Maturing a nanobody against the HEPN domain-containing protein of Campylobacter concisus

Target, HEPN domain-containing protein: MKEEELKKFHKDIFELNNAIKELSANPDSKPETINYLTKFIVLQMSGYIDKYIIYLISEFCDRKLETEEAKKFISSHTEKLTNMKSENIKSLFKKFNANWIKNISEHQWISLDEIVKTRHNVAHCKDTDIRLADYMDHFEKTVHTLKIIKNNMI
Starting nanobody, the first reference: QVQLVESGGGVVQPGRSLRLSCAASGSTSLIYSMGWYRQAPGKQRELVASITIEFGYTNYADSVKGRFTISRDNSKNTMYLQMNSLKPEDTAVYYCYAKSLDIPSSRSREDYNYWGQGTQVTVSS

Structure prediction before any mutation:
Amino acid sequence: MKEEELKKFHKDIFELNNAIKELSANPDSKPETINYLTKFIVLQMSGYIDKYIIYLISEFCDRKLETEEAKKFISSHTEKLTNMKSENIKSLFKKFNANWIKNISEHQWISLDEIVKTRHNVAHCKDTDIRLADYMDHFEKTVHTLKIIKNNMI
Amino acid sequence: QVQLVESGGGVVQPGRSLRLSCAASGSTSLIYSMGWYRQAPGKQRELVASITIEFGYTNYADSVKGRFTISRDNSKNTMYLQMNSLKPEDTAVYYCYAKSLDIPSSRSREDYNYWGQGTQVTVSS
């Protein structure tokens, strides 16, 4: 995953948020369409988290590893990461360096886990109350948290 | 802790412009979003504009779209609200706010935002 692709993905999520808000303000819009799109944006937020983790590892490997065999080994074990909740992220990064996740509060991990839990509930057709503004806030908080991890990896 | 100080409010005629500033100090590296709310007499406080810190994505209330522009400078310690084509309906106290990573996300975000003291904007003949 390239950094430019992540920026485009983030932009697409933000544009989807704007589209849902516009539909919600239009009295002709169907509530079920708004509901489906709101569920879809949470799926996209969870997917973004997964791709950001893959990006962080790939970028680190490109900077620090000298052999293509080592890069390929790590890439083959990380390219399919999915549904990364806080415990999975912590476990993965501790295998590299526990300092990469230092200075991240439990509140930040809880916001990430709200996205991943709600994504799980949506995928299993569970009754889920999604307030778009709350999940946009969780998402932006999580994006900033991932940036802190990136800075710790330098 | 984050401290926010607004400036740039005043009295102006309809159709004129004002620029509000919000200077942030303290733990500013933890801020992930900033913006402006306003409250007119007898009305509930309403969002005017917001901006995300990482990518600079903006959001505006429908009533101000096309007239107001939120921005921040390269120092990332000061946020601005450029208010053009002001109307009497824009008369309110304008509050700067910031969302920070050190605030629990399980609570109402408005209750846990950092807030400035407010600056009065009055649009009248």

Every structure and every effect on binding described here is computed, read from a prediction model's view of the interface rather than measured in a laboratory.

The first mutant is Y32R+I103F, with residues numbered sequentially along each chain. Affinity annotation (Y32R+I103F): a large predicted decline from the reference, which stays in place. In the reference, Tyr32 in CDR1 hydrogen-bonds to the target's Asp137 and packs against Asp137, Glu140, Lys141 and His144, while Ile103 in CDR3 makes a backbone hydrogen bond to Lys141. With both mutations, the model no longer settles on a reliable way of docking, so there are no new contacts to read. Arginine could in principle pair with the acidic residues here, but it would also sit near Lys141. The contacts do not explain the result, nor say which mutation matters more.

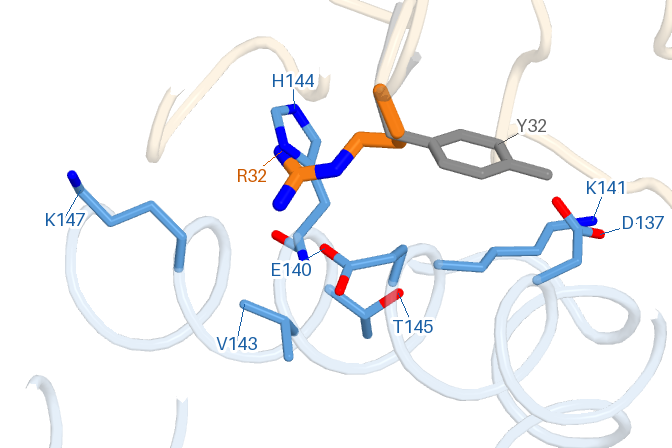
Y32R laid onto the earlier design's pose, near target residues Asp137, Glu140, Lys141 and His144, with the old side chain gray, the new one orange and the target's residues blue. These views use one predicted model apiece and draw its polar contacts as dashes; the text follows the consensus of the predictions, so the two can differ.

The next mutant is Y32W+R109Y, in CDR1 and CDR3. Its affinity is predicted to be decreased relative to the reference, which is kept. Trp32 still packs on the target's Asp137, Glu140, Lys141 and His144, but the hydrogen bond from Tyr32 to Asp137 is gone. Arg109 only grazed Asp134, and Tyr109 finds no lasting contact. The binder also shifts: Thr52, Ile53 and Glu54 gain hydrogen bonds to Glu140, while Lys99 loses its salt bridge with Asp137 and Tyr57 its packing on His10. The loss of a charge pair at Asp137 probably outweighs the new bonds, though the two mutations cannot be separated.

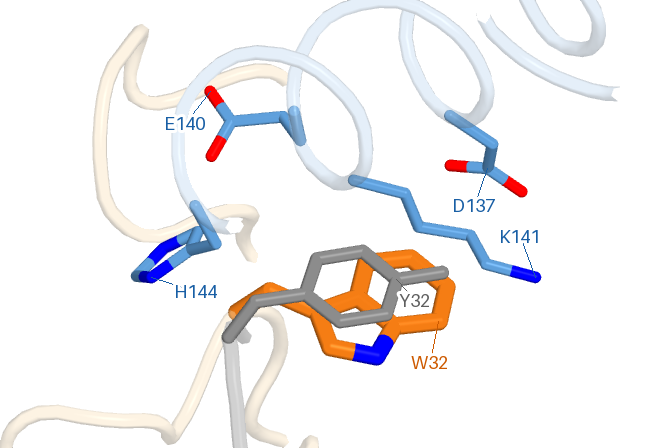
Y32W beside target residues Asp137, Glu140, Lys141 and His144.

Y32F+T52Y changes CDR1 and CDR2 together. Taken as a pair, these mutations may well bind the target more tightly than the reference, by the model's prediction, and the mutant becomes the new reference. Phe32 keeps its packing on Asp137, Glu140 and Lys141 but gives up the hydrogen bond to Asp137 and the contact with His144. At position 52, threonine touched only Glu140; Tyr52 packs on the target's Phe14, Met136 and Glu140 and hydrogen-bonds to Asp137. In CDR3, the binder's Ser105 also gains a hydrogen bond to Lys141. A likely reason is that the larger, aromatic Tyr52 covers more of the target while replacing the lost bond to Asp137. The pair was tried only as a pair, so the gain belongs to both.

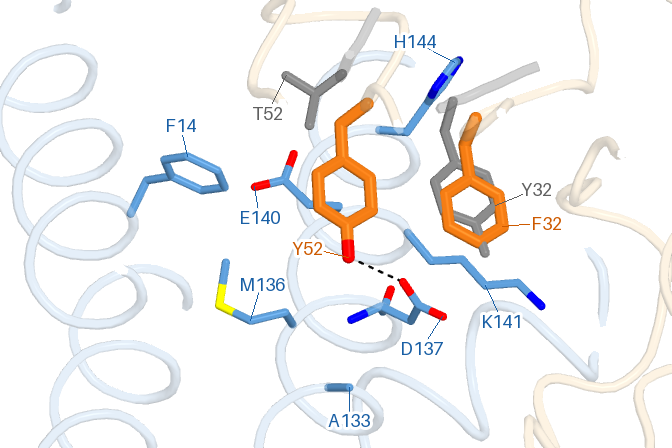
Y32F and T52Y beside target residues Phe14, Met136, Asp137, Glu140 and Lys141.

F55L is a single mutation in CDR2, made on that new reference. Following F55L, the complex with the target is predicted to be more stable, and the mutant becomes the reference. Phe55 packs only on the target's His10. Leu55 instead packs on Phe139, Glu140 and Val143, and its backbone hydrogen-bonds to His10 and Glu140. The binder shifts as this happens, bringing the backbones of Ile53 and Glu54 into hydrogen bonds with Glu140. There are costs: Tyr52 leaves Phe14, Glu54 stops packing on Lys147, and its negative charge now lies close to that of Glu140. The smaller, aliphatic leucine probably fits better beside Phe139 and Val143. Because the mutation stands alone, the predicted gain can be assigned to it.

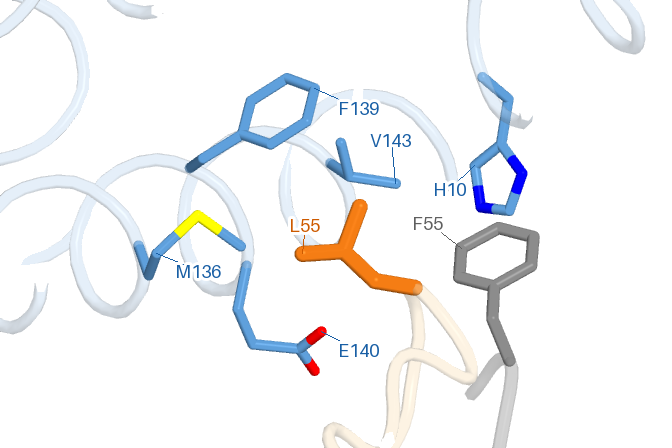
F55L beside target residues His10, Phe139, Glu140 and Val143.

F32E+D111N returns to position 32 and adds a change in CDR3. The model says F32E+D111N greatly weakens the interface with the target, and the reference stays. Phe32 packs on the target's Asp137, Glu140 and Lys141. Asp111 forms a salt bridge with Lys141, although it also lies near the like-charged Asp137. With both residues changed, no dependable docking emerges, so the new contacts are unknown. Charge offers a plausible reason: Glu32 would bring a negative group towards Asp137 and Glu140, while Asn111 cannot form a salt bridge with Lys141. How much each mutation contributes remains open.

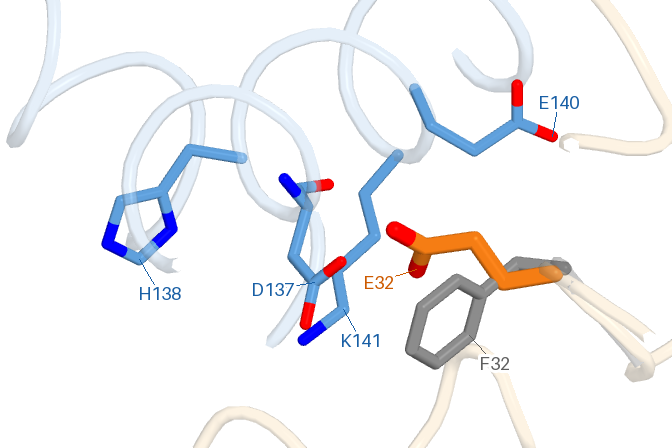
F32E laid onto the earlier design's pose, near target residues Asp137, Glu140 and Lys141.

Y57D+T58W alters two neighbours in CDR2. Affinity annotation (Y57D+T58W): a large predicted decline from the reference, which does not change. Tyr57 is deeply involved: its side chain hydrogen-bonds to the backbone of the target's His10 and Phe14, and it packs on His10, Ile13, Phe14, Met136 and Phe139. Asp57 keeps only Phe14 and sits near the like-charged Glu140. Thr58 made light contacts with Phe14, Asn18 and Lys21, whereas Trp58 makes none that last. The binder shifts, and Ile53 and Glu54 lose their backbone bonds to Glu140. The likeliest reason is the loss of a large aromatic side chain from a mostly hydrophobic patch, though T58W may contribute.

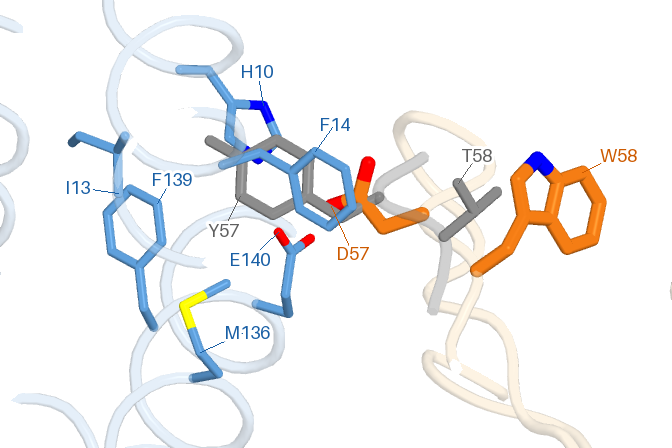
Y57D and T58W beside target residues His10, Ile13, Phe14, Met136, Phe139 and Glu140.

Y52L tests position 52 by itself. Its affinity is predicted to be greatly decreased relative to the reference, which stays. Tyr52 packs on the target's Met136, Asp137 and Glu140, and its side chain hydrogen-bonds to both the side chain and the backbone of Asp137. Leu52 still packs on Met136 and Glu140 but loses every contact with Asp137. Glu54 gains packing on Val143, which does not make up the difference. Leucine is greasy enough for Met136 but has no polar group to offer Asp137, and that is probably what hurts. Here the effect can be assigned to the one mutation.

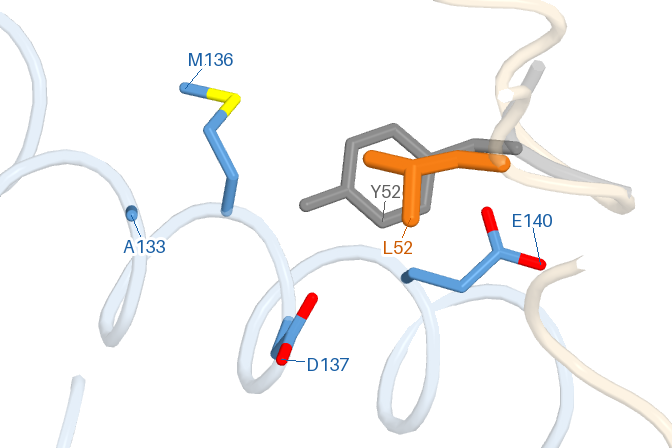
Y52L beside target residues Met136, Asp137 and Glu140.

R109K+D111Y changes two charged residues in CDR3. Taken together, these mutations may well bind the target less tightly than the reference, the model predicts, so the reference is kept. Arg109 only skims the target's His107, and Lys109 has no stable contact. Asp111 has its salt bridge with Lys141; Tyr111 loses it and merely brushes Asp137. Asn59, over in CDR2, also stops packing on Lys21. Losing the charge pair with Lys141 is the probable reason, even though the change also removes a negative charge from beside Asp137. The two mutations were not tried apart.

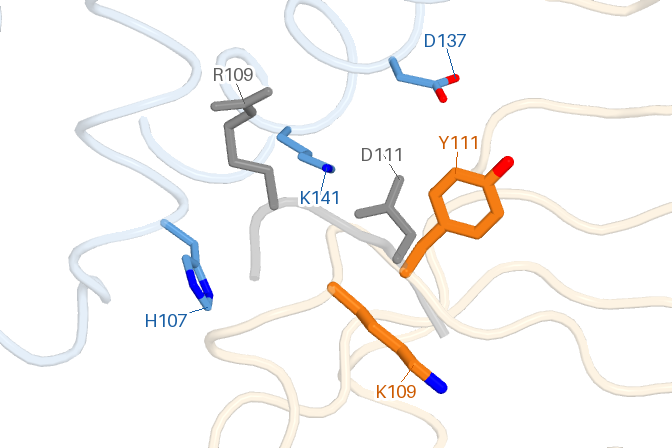
R109K and D111Y beside target residues His107, Asp137 and Lys141.

L55Y+D102N revisits position 55 and adds a CDR3 change. Following L55Y+D102N, the complex with the target is predicted to be less stable, and the reference holds. Leu55 packs on the target's Phe139, Glu140 and Val143, with backbone hydrogen bonds to His10 and Glu140. Tyr55 packs on Lys7, His10 and Val143 instead, and those backbone bonds disappear. Asp102 had no lasting contact, while Asn102 hydrogen-bonds to the target's Ser105. The binder shifts again, costing Ile53 and Glu54 their backbone bonds to Glu140. Tyrosine is probably too bulky to sit where leucine does, although D102N cannot be ruled out as a factor.

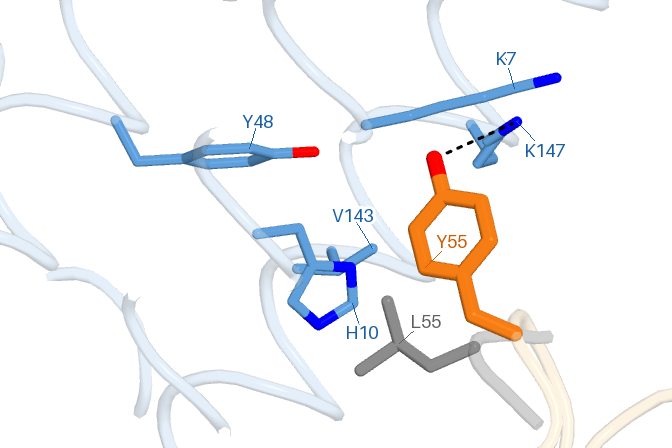
L55Y beside target residues Lys7, His10 and Val143, with the old binder laid onto the new pose.

L30Y is a single mutation in CDR1. The model says L30Y leaves the interface with the target intact, predicting about the same binding, and the reference is unchanged. Neither Leu30 nor Tyr30 makes a steady contact with the target. Elsewhere, Pro104 begins to pack on the target's Asn103, while Glu54 loses a hydrogen bond to His144 and moves away from the like-charged Glu140. A side chain that does not reach the target probably has little direct influence on binding.

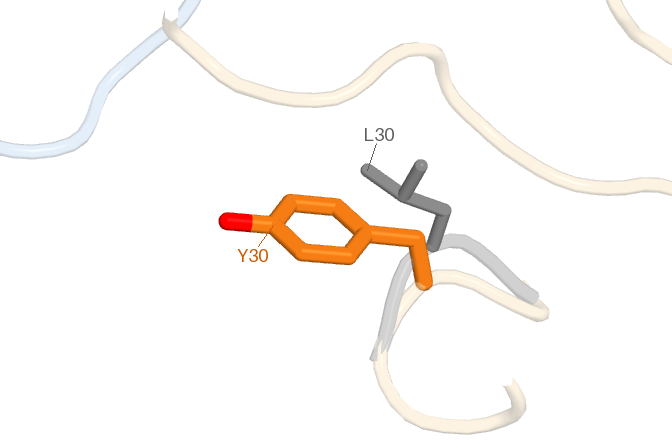
L30Y, with no target residue close enough to be drawn.

N59Q lengthens a CDR2 side chain while keeping its amide. Affinity annotation (N59Q): no predicted departure from the reference, which stays. Asn59 hydrogen-bonds to the target's Lys21 and packs on it, and Gln59 does both as well. The likely reason is simply that the two residues share the same polar group, and the extra length neither adds nor removes a contact.

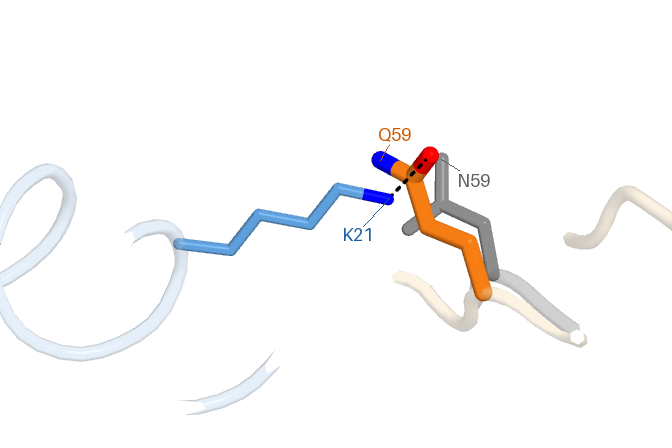
N59Q beside target residue Lys21.

S33K+D102P joins a CDR1 mutation to one in CDR3. Its affinity is predicted to be increased relative to the reference, and the mutant becomes the new reference. Neither Ser33 nor Asp102 held a steady contact with the target. Lys33 now forms a salt bridge with Asp137, and Pro102 packs on His107. A positive charge suits this acidic part of the target, which plausibly helps, and the proline adds contact at the edge of the interface. The two mutations were not separated, so neither can claim the gain.

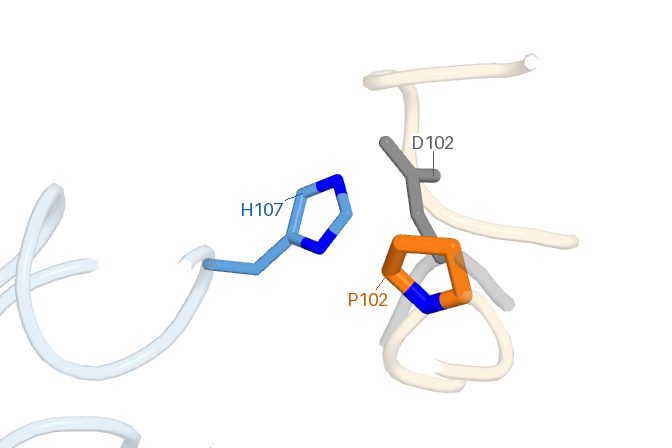
D102P beside target residue His107.

T58K+L101I is made on that new reference, in CDR2 and CDR3. Taken together, these mutations may well bind the target as tightly as the reference, by prediction, and the reference is kept. Thr58 lightly touched the target's Phe14, Asn18 and Lys21; Lys58 touches only Lys21, and lightly. Leu101 packs on Gln108 and Lys141, and Ile101 keeps both and adds His107. Some contacts are traded elsewhere: Arg109 and Asp111 gain hydrogen bonds to His107, while Tyr57 loses Ile13. Leucine and isoleucine are similar in size and greasiness, which probably explains why position 101 changes so little.

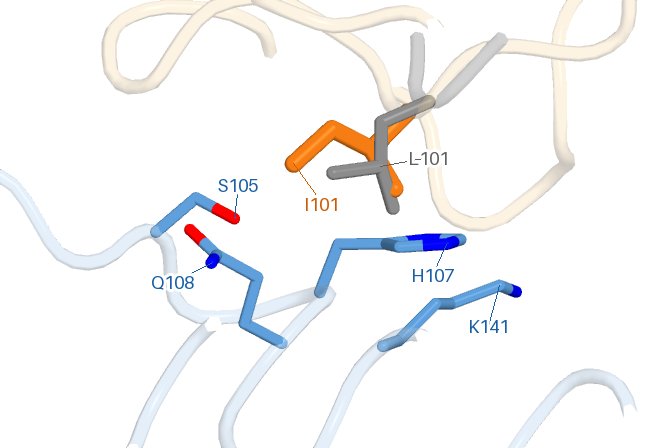
L101I beside target residues His107, Gln108 and Lys141.

F32Y+Y52T puts the starting residues back at both positions. Following F32Y+Y52T, the complex with the target is predicted to be less stable, so the reference remains. Tyr32 packs on the target's Asp137, Glu140 and Lys141 just as Phe32 does, without regaining a hydrogen bond to Asp137. Thr52 hydrogen-bonds to Glu140 and packs on it, but loses Met136 and Asp137. The smaller threonine probably leaves too much of the target uncovered. Since the contacts at position 32 hardly change, position 52 is the likelier source of the loss, though the pair does not prove it.

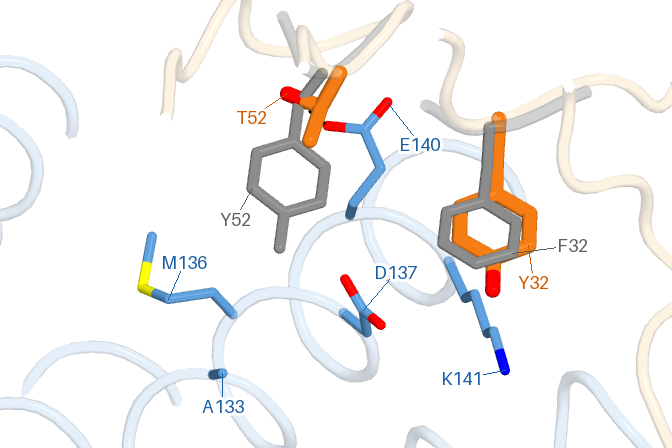
F32Y and Y52T beside target residues Met136, Asp137, Glu140 and Lys141.

F32H is a single mutation in CDR1. The model says F32H weakens the interface with the target, and the reference stands. Phe32 packs on the target's Asp137, Glu140 and Lys141; His32 keeps only Glu140 and Lys141. Leu101 gains packing on His144 and Arg109 gains a backbone hydrogen bond to His107, but Asn59 loses its packing on Lys21. Histidine's smaller, more polar ring probably fills this spot less well than phenylalanine's.

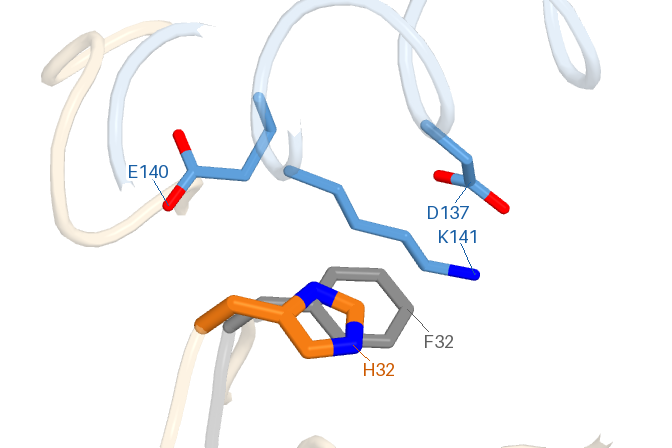
F32H beside target residues Asp137, Glu140 and Lys141.

The best design overall is therefore the S33K+D102P mutant, which carries Y32F, S33K, T52Y, F55L and D102P relative to the start. It is predicted to bind far better than the starting nanobody.

Final nanobody: QVQLVESGGGVVQPGRSLRLSCAASGSTSLIFKMGWYRQAPGKQRELVASIYIELGYTNYADSVKGRFTISRDNSKNTMYLQMNSLKPEDTAVYYCYAKSLPIPSSRSREDYNYWGQGTQVTVSS

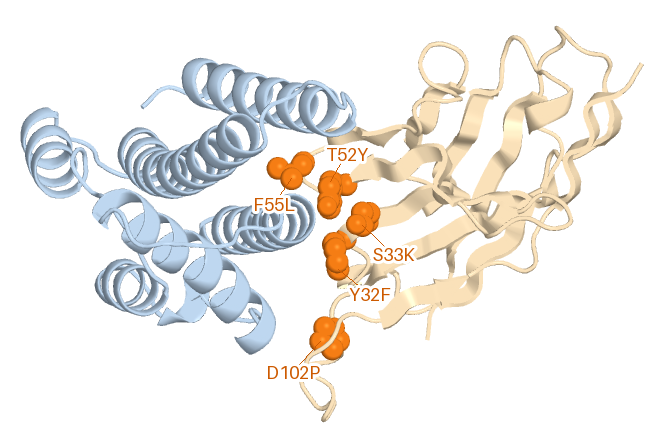
The whole final complex, with the target pale blue, the binder pale orange and the side chains that differ from the start shown as orange spheres.

What this target wants, as far as the predictions go, is a binder whose CDR2 carries much of the interface. Position 52 favors tyrosine, which combines an aromatic ring for Met136 with hydrogen bonds to Asp137; leucine alone is much worse, and threonine is worse in a pair. Position 55 favors leucine over phenylalanine, and probably over tyrosine. Position 57 appears to need its large aromatic tyrosine, although aspartate was tried only alongside another change. Position 59 accepts either asparagine or glutamine opposite Lys21.

In CDR1, position 32 favors phenylalanine over histidine. Arginine, glutamate and tryptophan also fare worse there, but always with a partner mutation. Charge matters around Asp137 and Glu140: a lysine at position 33 looks helpful, and Lys99 already pairs with Asp137, while added negative charge is best avoided. In CDR3, the predictions favor keeping Asp111 for Lys141, a greasy residue at 101 and perhaps proline at 102, with the doubt that comes from mutations tried in pairs. Position 30, which does not reach the target, is a poor place to look for gains.